The target is a TIGR04540 family protein from Tissierellia.

Target sequence: MITYYKNQIDLANSLKNIIDKYWAMEVDEEEFIKYLKQVAEKNKDLLYKEGDYTTTVRQKLGVKRLGLLTKILENS

Starting nanobody, numbered sequentially along the chain: EVQLQASGGGLVQAGGSLRLSCAASRSISDFVAMGWYRQAPGKQRELVASIAYPGSTNYPDSVKGRFAISRDNAENTVYLQMNSLKPEDTAVYYCNTRIFREGDFWGQGTQVTVSS

Predicted structure:
Amino acid sequence: MITYYKNQIDLANSLKNIIDKYWAMEVDEEEFIKYLKQVAEKNKDLLYKEGDYTTTVRQKLGVKRLGLLTKILENS
Amino acid sequence: EVQLQASGGGLVQAGGSLRLSCAASRSISDFVAMGWYRQAPGKQRELVASIAYPGSTNYPDSVKGRFAISRDNAENTVYLQMNSLKPEDTAVYYCNTRIFREGDFWGQGTQVTVSS
């Protein structure tokens, strides 16, 4: 799976897709958590702006996906 | 951990309907997902419906349009409405759930038999 992204839209789409697969029980939880942490670490400039998620990521993921993402990243 | 109790199976004629229930021993409002699987003799267990935390549902093509999963958070229960039943739907049906950082849990099966 790709872990470096060129832009915010591609990052947001990939995060949305993997979270939806996790909720559909299509991906293993340990692999899912590992992937999310790796992507967040490698794409900080696309994921965050001034301490908050970028507008693109917030809009594309929505409140429930962002909640899960935040929960996983804060537990690292 | 959670205990899941599946019920509502039985004998039904082809073209008929059944509604399965899966009652959980605790609140289901924050479960990652709940689902229904079935296993016919000599076959592998297969997913027939799932409902995810935000409410989205998923079905394989073999049951899409005929089966509907729903949940009632107040009753800690998930339902499978099965319509237009066919003999090939005959199987033991199991409910399951995934709970974040607790793993996957399974209920006991309930037999569904569809006569021609």

All structures and binding effects described here come from computation, and none has been measured.

## Mutant 1: p.Phe100Leu

With p.Phe100Leu in the nanobody's CDR3, predicted affinity is about the same. Phe100 lies against the target's Leu68, Lys71 and Ile72, while the smaller leucine reaches only the last two. The aromatic ring and its contact with Leu68 seem dispensable. The starting nanobody remains the parent sequence, meaning the best design so far, on which the next mutant is built.

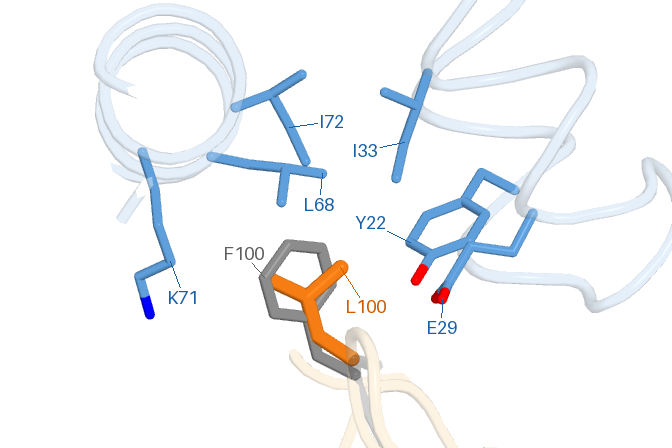
The p.Phe100Leu swap near target Leu68, Lys71 and Ile72, with the old side chain gray, the new one orange and target residues blue. Each close-up shows one of several predicted models, with close polar atoms joined by dashes; the text goes by what most predictions agree on, which may be fewer bonds.

## Mutant 2: p.Val32Gln

The CDR1 swap p.Val32Gln ranks better than the parent sequence. Valine offers only nonpolar contact to the target's Tyr22 and Trp23. Glutamine still touches both, and its longer, amide-tipped side chain comes with a hydrogen bond to Trp23, a plausible source of the gain. The binder's Ala33 also picks up contact with Trp23, and its Pro54 with target Lys64. Gln32 is carried forward.

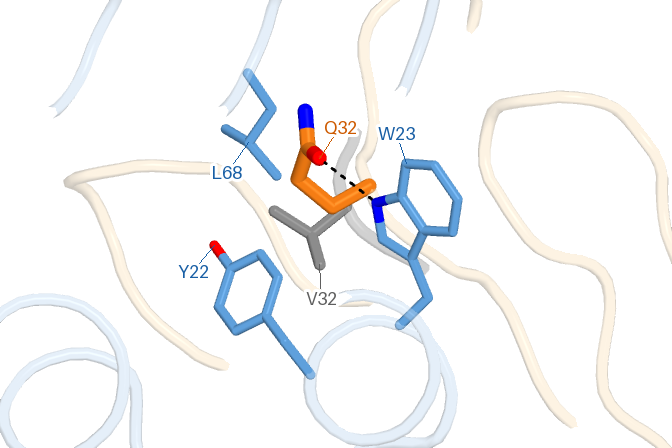
The p.Val32Gln swap beside target Tyr22, Trp23 and Leu68.

## Mutant 3: p.Phe100Ala

Swapping in alanine, p.Phe100Ala, leaves the ranking essentially unchanged. In this parent the CDR3 phenylalanine touches target Glu29, Leu68, Lys71 and Ile72, and alanine keeps only Lys71. Other binder residues may compensate, since Gln32 now reaches Leu68 and Arg101 reaches Ile72. The binder's Asp104 also ends up near the like-charged Glu29. The parent sequence keeps Phe100.

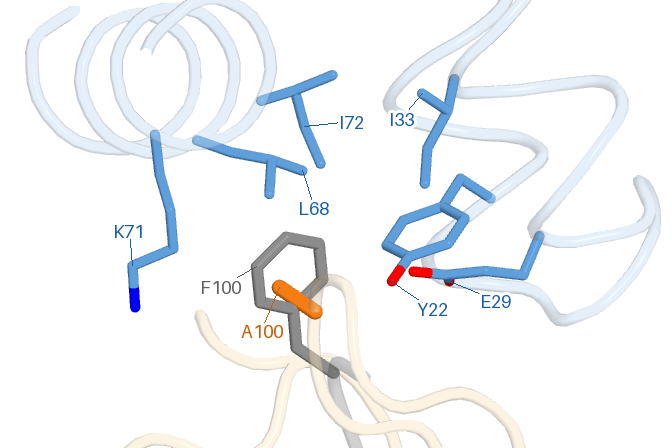
The p.Phe100Ala swap with target Glu29, Leu68, Lys71 and Ile72.

## Mutant 4: p.Asn96Val

The p.Asn96Val mutant is predicted to bind better. Both side chains rest against target Met25 from the base of CDR3, so the difference probably lies in their chemistry: nonpolar valine suits a methionine, whereas an asparagine amide is costly to shield from water without a bonding partner. The binder's Gln32 also gains contact with target Leu68. The parent sequence now carries Gln32 and Val96.

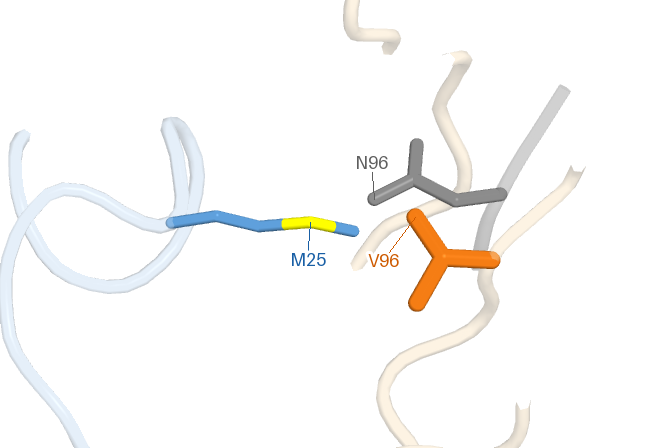
The p.Asn96Val swap next to target Met25.

## Mutant 5: p.Ser50Gly/p.Arg98Asn

Together, p.Ser50Gly/p.Arg98Asn rank far worse, and no reliable binding arrangement emerges. In the parent, Ser50 of CDR2 only grazes target Trp23 and Ala24. Arg98 of CDR3 does much more, hydrogen bonding to the backbone of target Tyr22 and Val27 while lying against Tyr22 and Met25. Asparagine is probably too short to replace it, although this pair cannot separate the two swaps. Neither is kept.

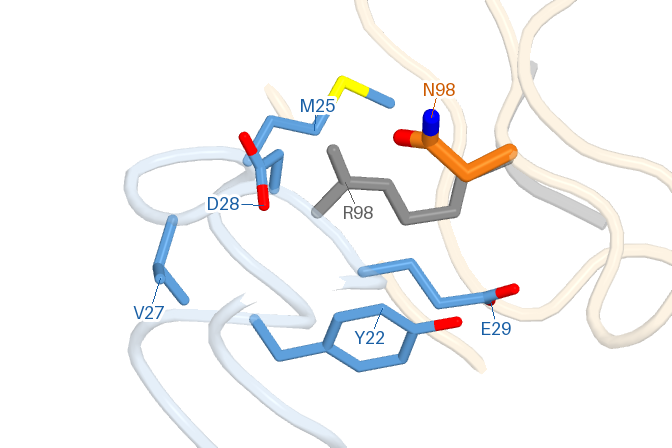
The p.Arg98Asn swap laid onto the parent's pose, with target Tyr22, Met25 and Val27.

## Mutant 6: p.Arg98Gly

On its own, p.Arg98Gly is expected to give a far weaker binder. Glycine has no side chain to supply the hydrogen bonds to target Tyr22 and Val27 or to cover Met25, and the complex can no longer be modelled with confidence. Changing the binder's Arg98 is therefore enough to undo the predicted interface, and the arginine stays.

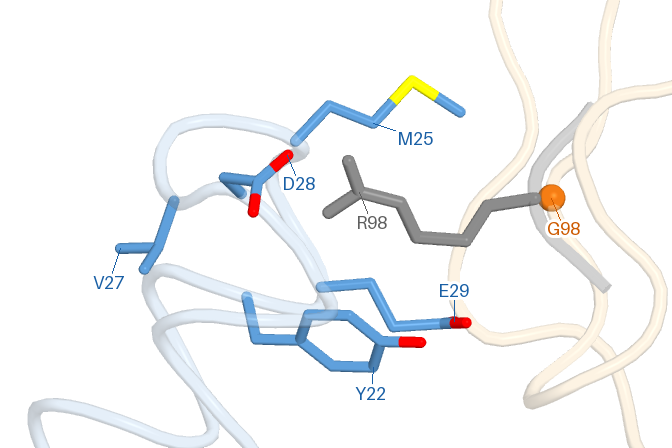
The p.Arg98Gly swap with target Tyr22, Met25 and Val27.

## Mutant 7: p.Arg98Tyr

Predicted affinity is far lower with p.Arg98Tyr, and the nanobody's placement is again uncertain. Tyrosine has bulk and a hydroxyl, but its rigid ring cannot mimic a flexible chain ending in several hydrogen bond donors. The target backbone at Tyr22 and Val27 appears to need that arrangement more than it needs space filled. The swap is dropped.

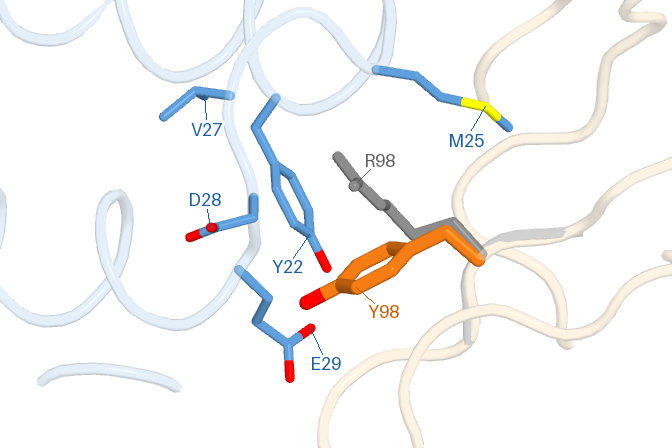
The p.Arg98Tyr swap superposed on the parent's pose, near target Tyr22, Met25 and Val27.

## Mutant 8: p.Ser50Asp

The CDR2 swap p.Ser50Asp ranks worse. Like serine, aspartate only brushes target Trp23 and Ala24, while the binder's Gln32 loses its contact with target Leu68. These small changes do not clearly explain the result, though an unpaired negative charge beside nonpolar residues may carry a cost. Ser50 stays.

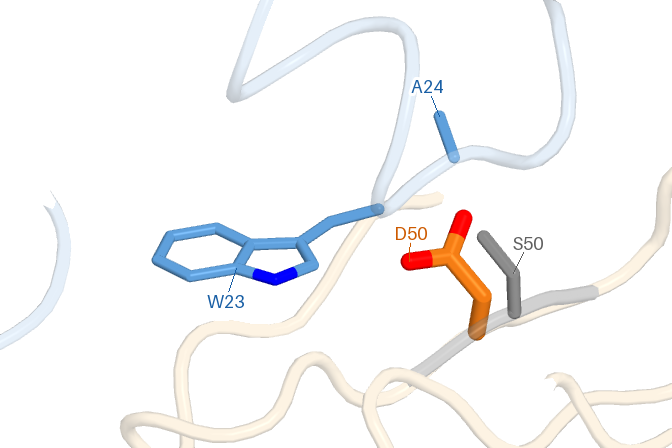
The p.Ser50Asp swap near target Trp23 and Ala24.

## Mutant 9: p.Ala52Val

With p.Ala52Val, the nanobody is predicted to bind far worse. This CDR2 position touches target Trp23 before and after, but the binder shifts, and its Gln32 loses the Trp23 hydrogen bond along with contacts to Tyr22 and Leu68. New contacts from binder Tyr37, Phe100 and Asp104, to the target's Ala24 backbone, Ile33 and Met25 respectively, do not make up for it. A branched side chain probably needs more room than Trp23 leaves, so Ala52 is retained.

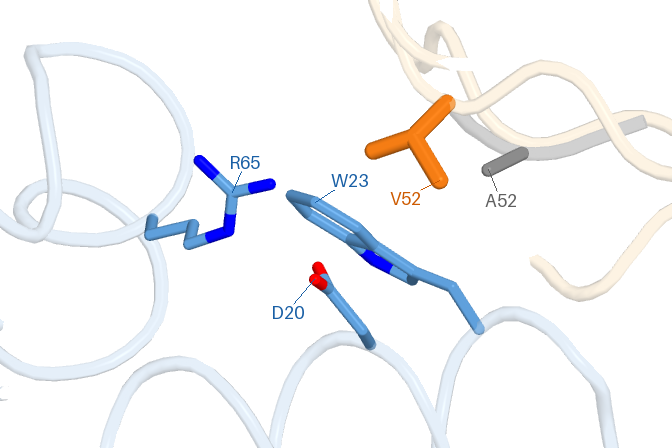
The p.Ala52Val swap with target Asp20, Trp23 and Arg65.

## Mutant 10: p.Phe100Gln/p.Glu102Asp

The CDR3 pair p.Phe100Gln/p.Glu102Asp ranks far worse, and the binder settles in a different position. Where Phe100 touches target Leu68, Lys71 and Ile72, Gln100 sits against Trp23 and hydrogen bonds to it through its own backbone. Glu102 has little contact with target Glu29, while Asp102 forms a salt bridge with Lys71. Binder Tyr37 and Leu47 also find target Asp28 and Met25.

However, the binder's Gln32 now merely rests on Trp23, having lost its hydrogen bond and its contacts with Tyr22 and Leu68. The new interactions seem a poor trade for the original arrangement. Neither swap can be blamed alone, and both are discarded.

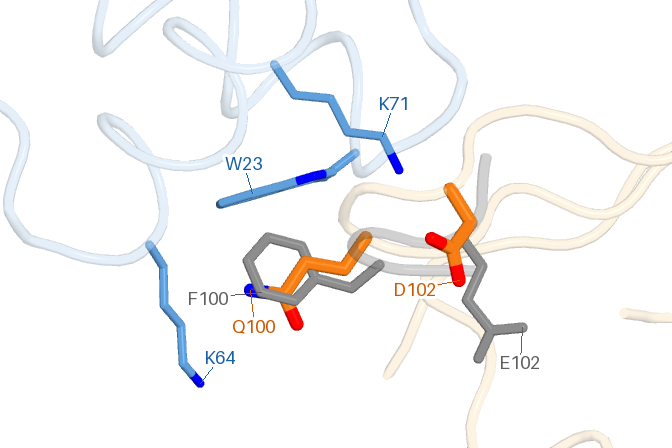
The p.Phe100Gln/p.Glu102Asp swaps, with the old binder laid onto the new pose near target Trp23, Lys64 and Lys71.

## Mutant 11: p.Pro54Ser

The p.Pro54Ser mutant is expected to bind about as well as the parent sequence. Proline in CDR2 touches target Trp23 and Lys64, and serine keeps only Trp23. Neither the rigid ring nor this Lys64 contact looks essential, but with nothing gained, Pro54 stays.

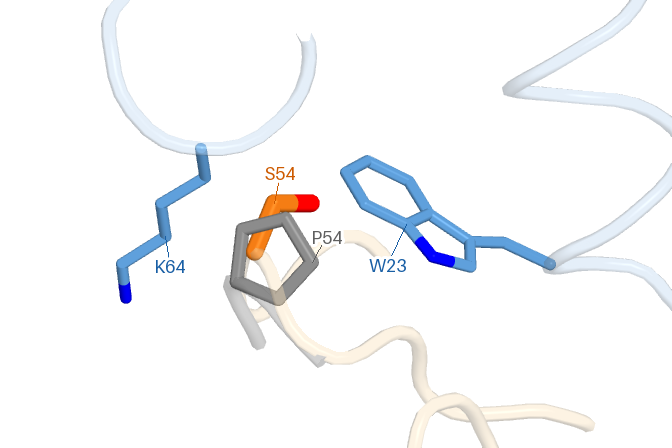
The p.Pro54Ser swap beside target Trp23 and Lys64.

## Mutant 12: p.Pro54Arg

For p.Pro54Arg, predicted affinity is far lower. Arginine still touches target Trp23, but gives up Lys64 and brings a positive charge close to target Arg65. The binder's Gln32 also loses target Leu68. Since serine sheds the Lys64 contact without penalty, charge repulsion or added bulk is the likelier cause. The parent sequence is unchanged.

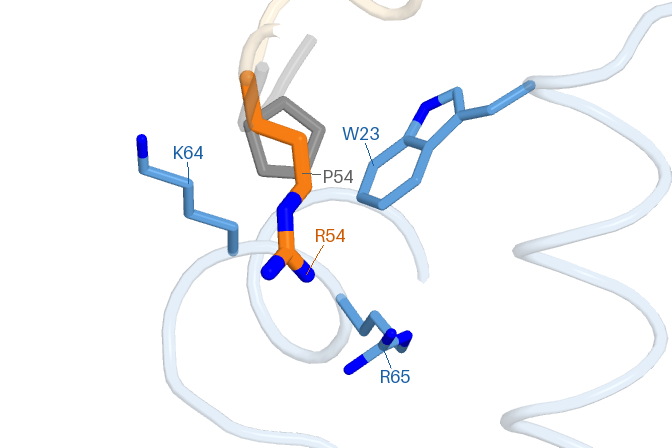
The p.Pro54Arg swap with target Trp23, Lys64 and Arg65.

## Mutant 13: p.Arg98Ser

Serine at the CDR3 arginine, p.Arg98Ser, ranks far worse and yields no dependable model of the complex. A hydroxyl can donate a hydrogen bond, but on so short a side chain it is unlikely to bridge the target backbone at Tyr22 and Val27 or cover Met25. Polarity alone seems insufficient, and Arg98 remains.

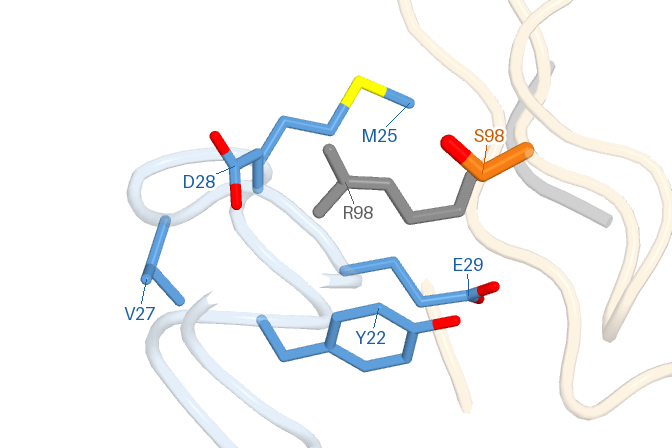
The p.Arg98Ser swap placed on the parent's pose, with target Tyr22, Met25 and Val27.

## Mutant 14: p.Gln32Arg/p.Arg98Val

The combination p.Gln32Arg/p.Arg98Val is expected to be a far weaker binder, with no convincing placement on the target. It replaces both the CDR1 glutamine that bonds to target Trp23 and the CDR3 arginine that bonds to the target backbone. Valine cannot form side chain hydrogen bonds, and the other swaps at 98 suggest this could explain the whole result. Arginine at 32 does not rescue it, and its own effect is unknown. Neither swap is kept.

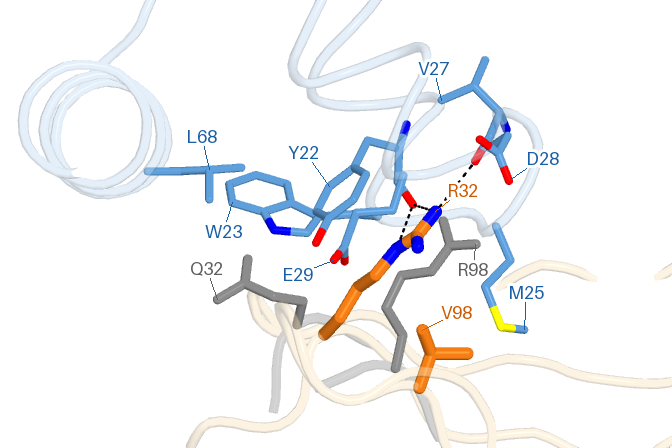
The p.Gln32Arg/p.Arg98Val swaps with target Tyr22, Trp23, Met25, Val27 and Leu68.

## Mutant 15: p.Pro54Arg/p.Asn58Phe

In CDR2, p.Pro54Arg/p.Asn58Phe is predicted to bind far worse, and the binding arrangement is unresolved. The parent's Pro54 rests on target Trp23 and Lys64, while its Asn58 hardly reaches Ala24. Arg54 is already very unfavorable alone, so the pair says little about an aromatic ring at 58 beyond its failure to compensate. Both swaps are dropped.

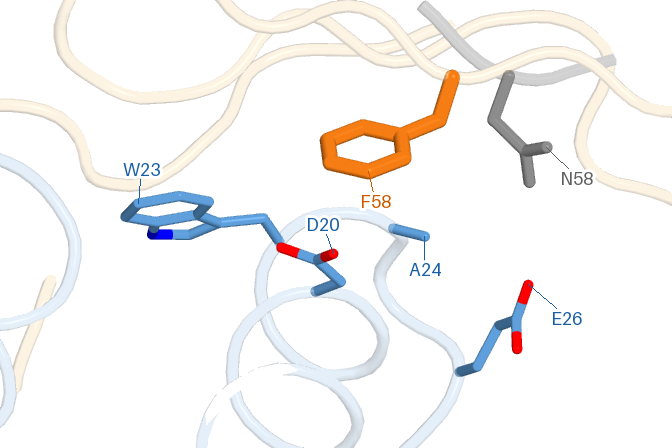
The p.Asn58Phe swap near target Asp20, Trp23, Ala24 and Glu26.

## Mutant 16: p.Phe100Ala/p.Arg101Lys

The CDR3 pair p.Phe100Ala/p.Arg101Lys ranks better. Alanine keeps contact with target Lys71 but gives up Leu68 and Ile72. Like the arginine it replaces, Lys101 hydrogen bonds through its own backbone to target Glu29 and also bonds to the backbone of Lys71. It adds a bond to the backbone of target Glu74 and lies against Lys71 and Ile72. The gain comes despite binder Asp104 approaching the like-charged Glu29.

Ala100 alone makes no real difference in an earlier parent, which hints at a role for lysine, perhaps using room the ring vacates. Lys101 is never tested alone, though, so the credit belongs to the pair, and both are carried forward.

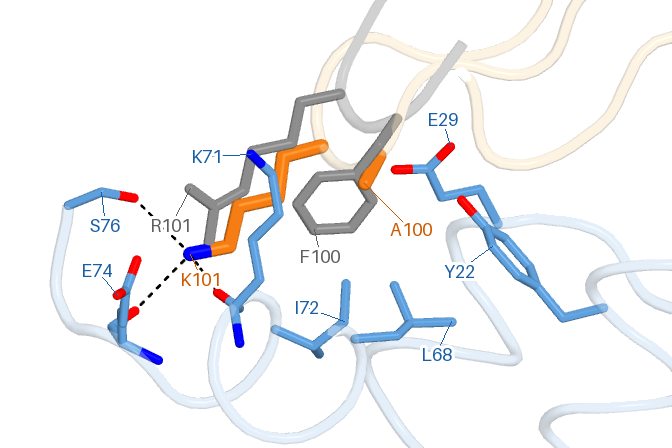
The p.Phe100Ala/p.Arg101Lys swaps with target Glu29, Lys71, Ile72 and Glu74.

## What the predictions favor

The best design overall carries p.Val32Gln/p.Asn96Val/p.Phe100Ala/p.Arg101Lys. It ranks far better than the starting nanobody, and its interface is modelled with confidence.

Final sequence: EVQLQASGGGLVQAGGSLRLSCAASRSISDFQAMGWYRQAPGKQRELVASIAYPGSTNYPDSVKGRFAISRDNAENTVYLQMNSLKPEDTAVYYCVTRIAKEGDFWGQGTQVTVSS

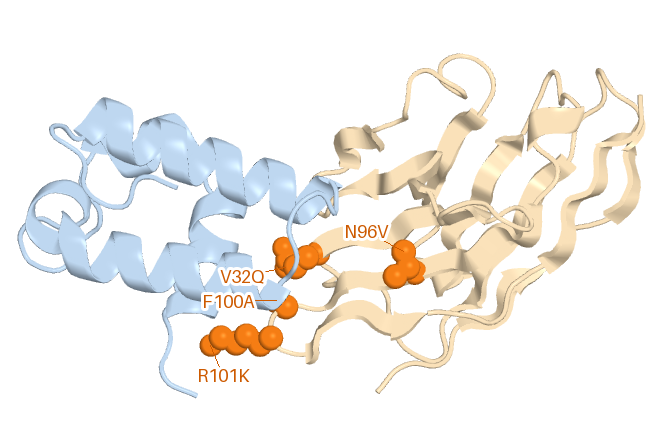
The final complex, with the target pale blue, the binder pale orange and side chains that differ from the start as orange spheres.

The predictions favor a binder built around the target's Tyr22, Trp23 and Met25. The clearest requirement is arginine at binder position 98, bonding to the target backbone at Tyr22 and Val27, as every replacement tried leaves the complex uncertain. Target Trp23 is best served by a hydrogen bond from Gln32 and close contact with Ala33, Ala52, Tyr53 and Pro54, though serine also works at 54. Target Met25 prefers nonpolar valine to asparagine at binder position 96.

Toward target Lys71, Ile72 and Glu74, a large ring at binder position 100 is unnecessary, and alanine there paired with lysine at 101 is favored. The backbones of binder Lys101 and Gly103 hold target Glu29.

The changes to avoid in the binder are losing Arg98, enlarging Ala52 to valine, putting aspartate at 50 and placing arginine at 54 near target Arg65. New contacts, even a salt bridge, are not predicted to pay off when the binder shifts and Gln32 loses its hold on target Tyr22 and Trp23.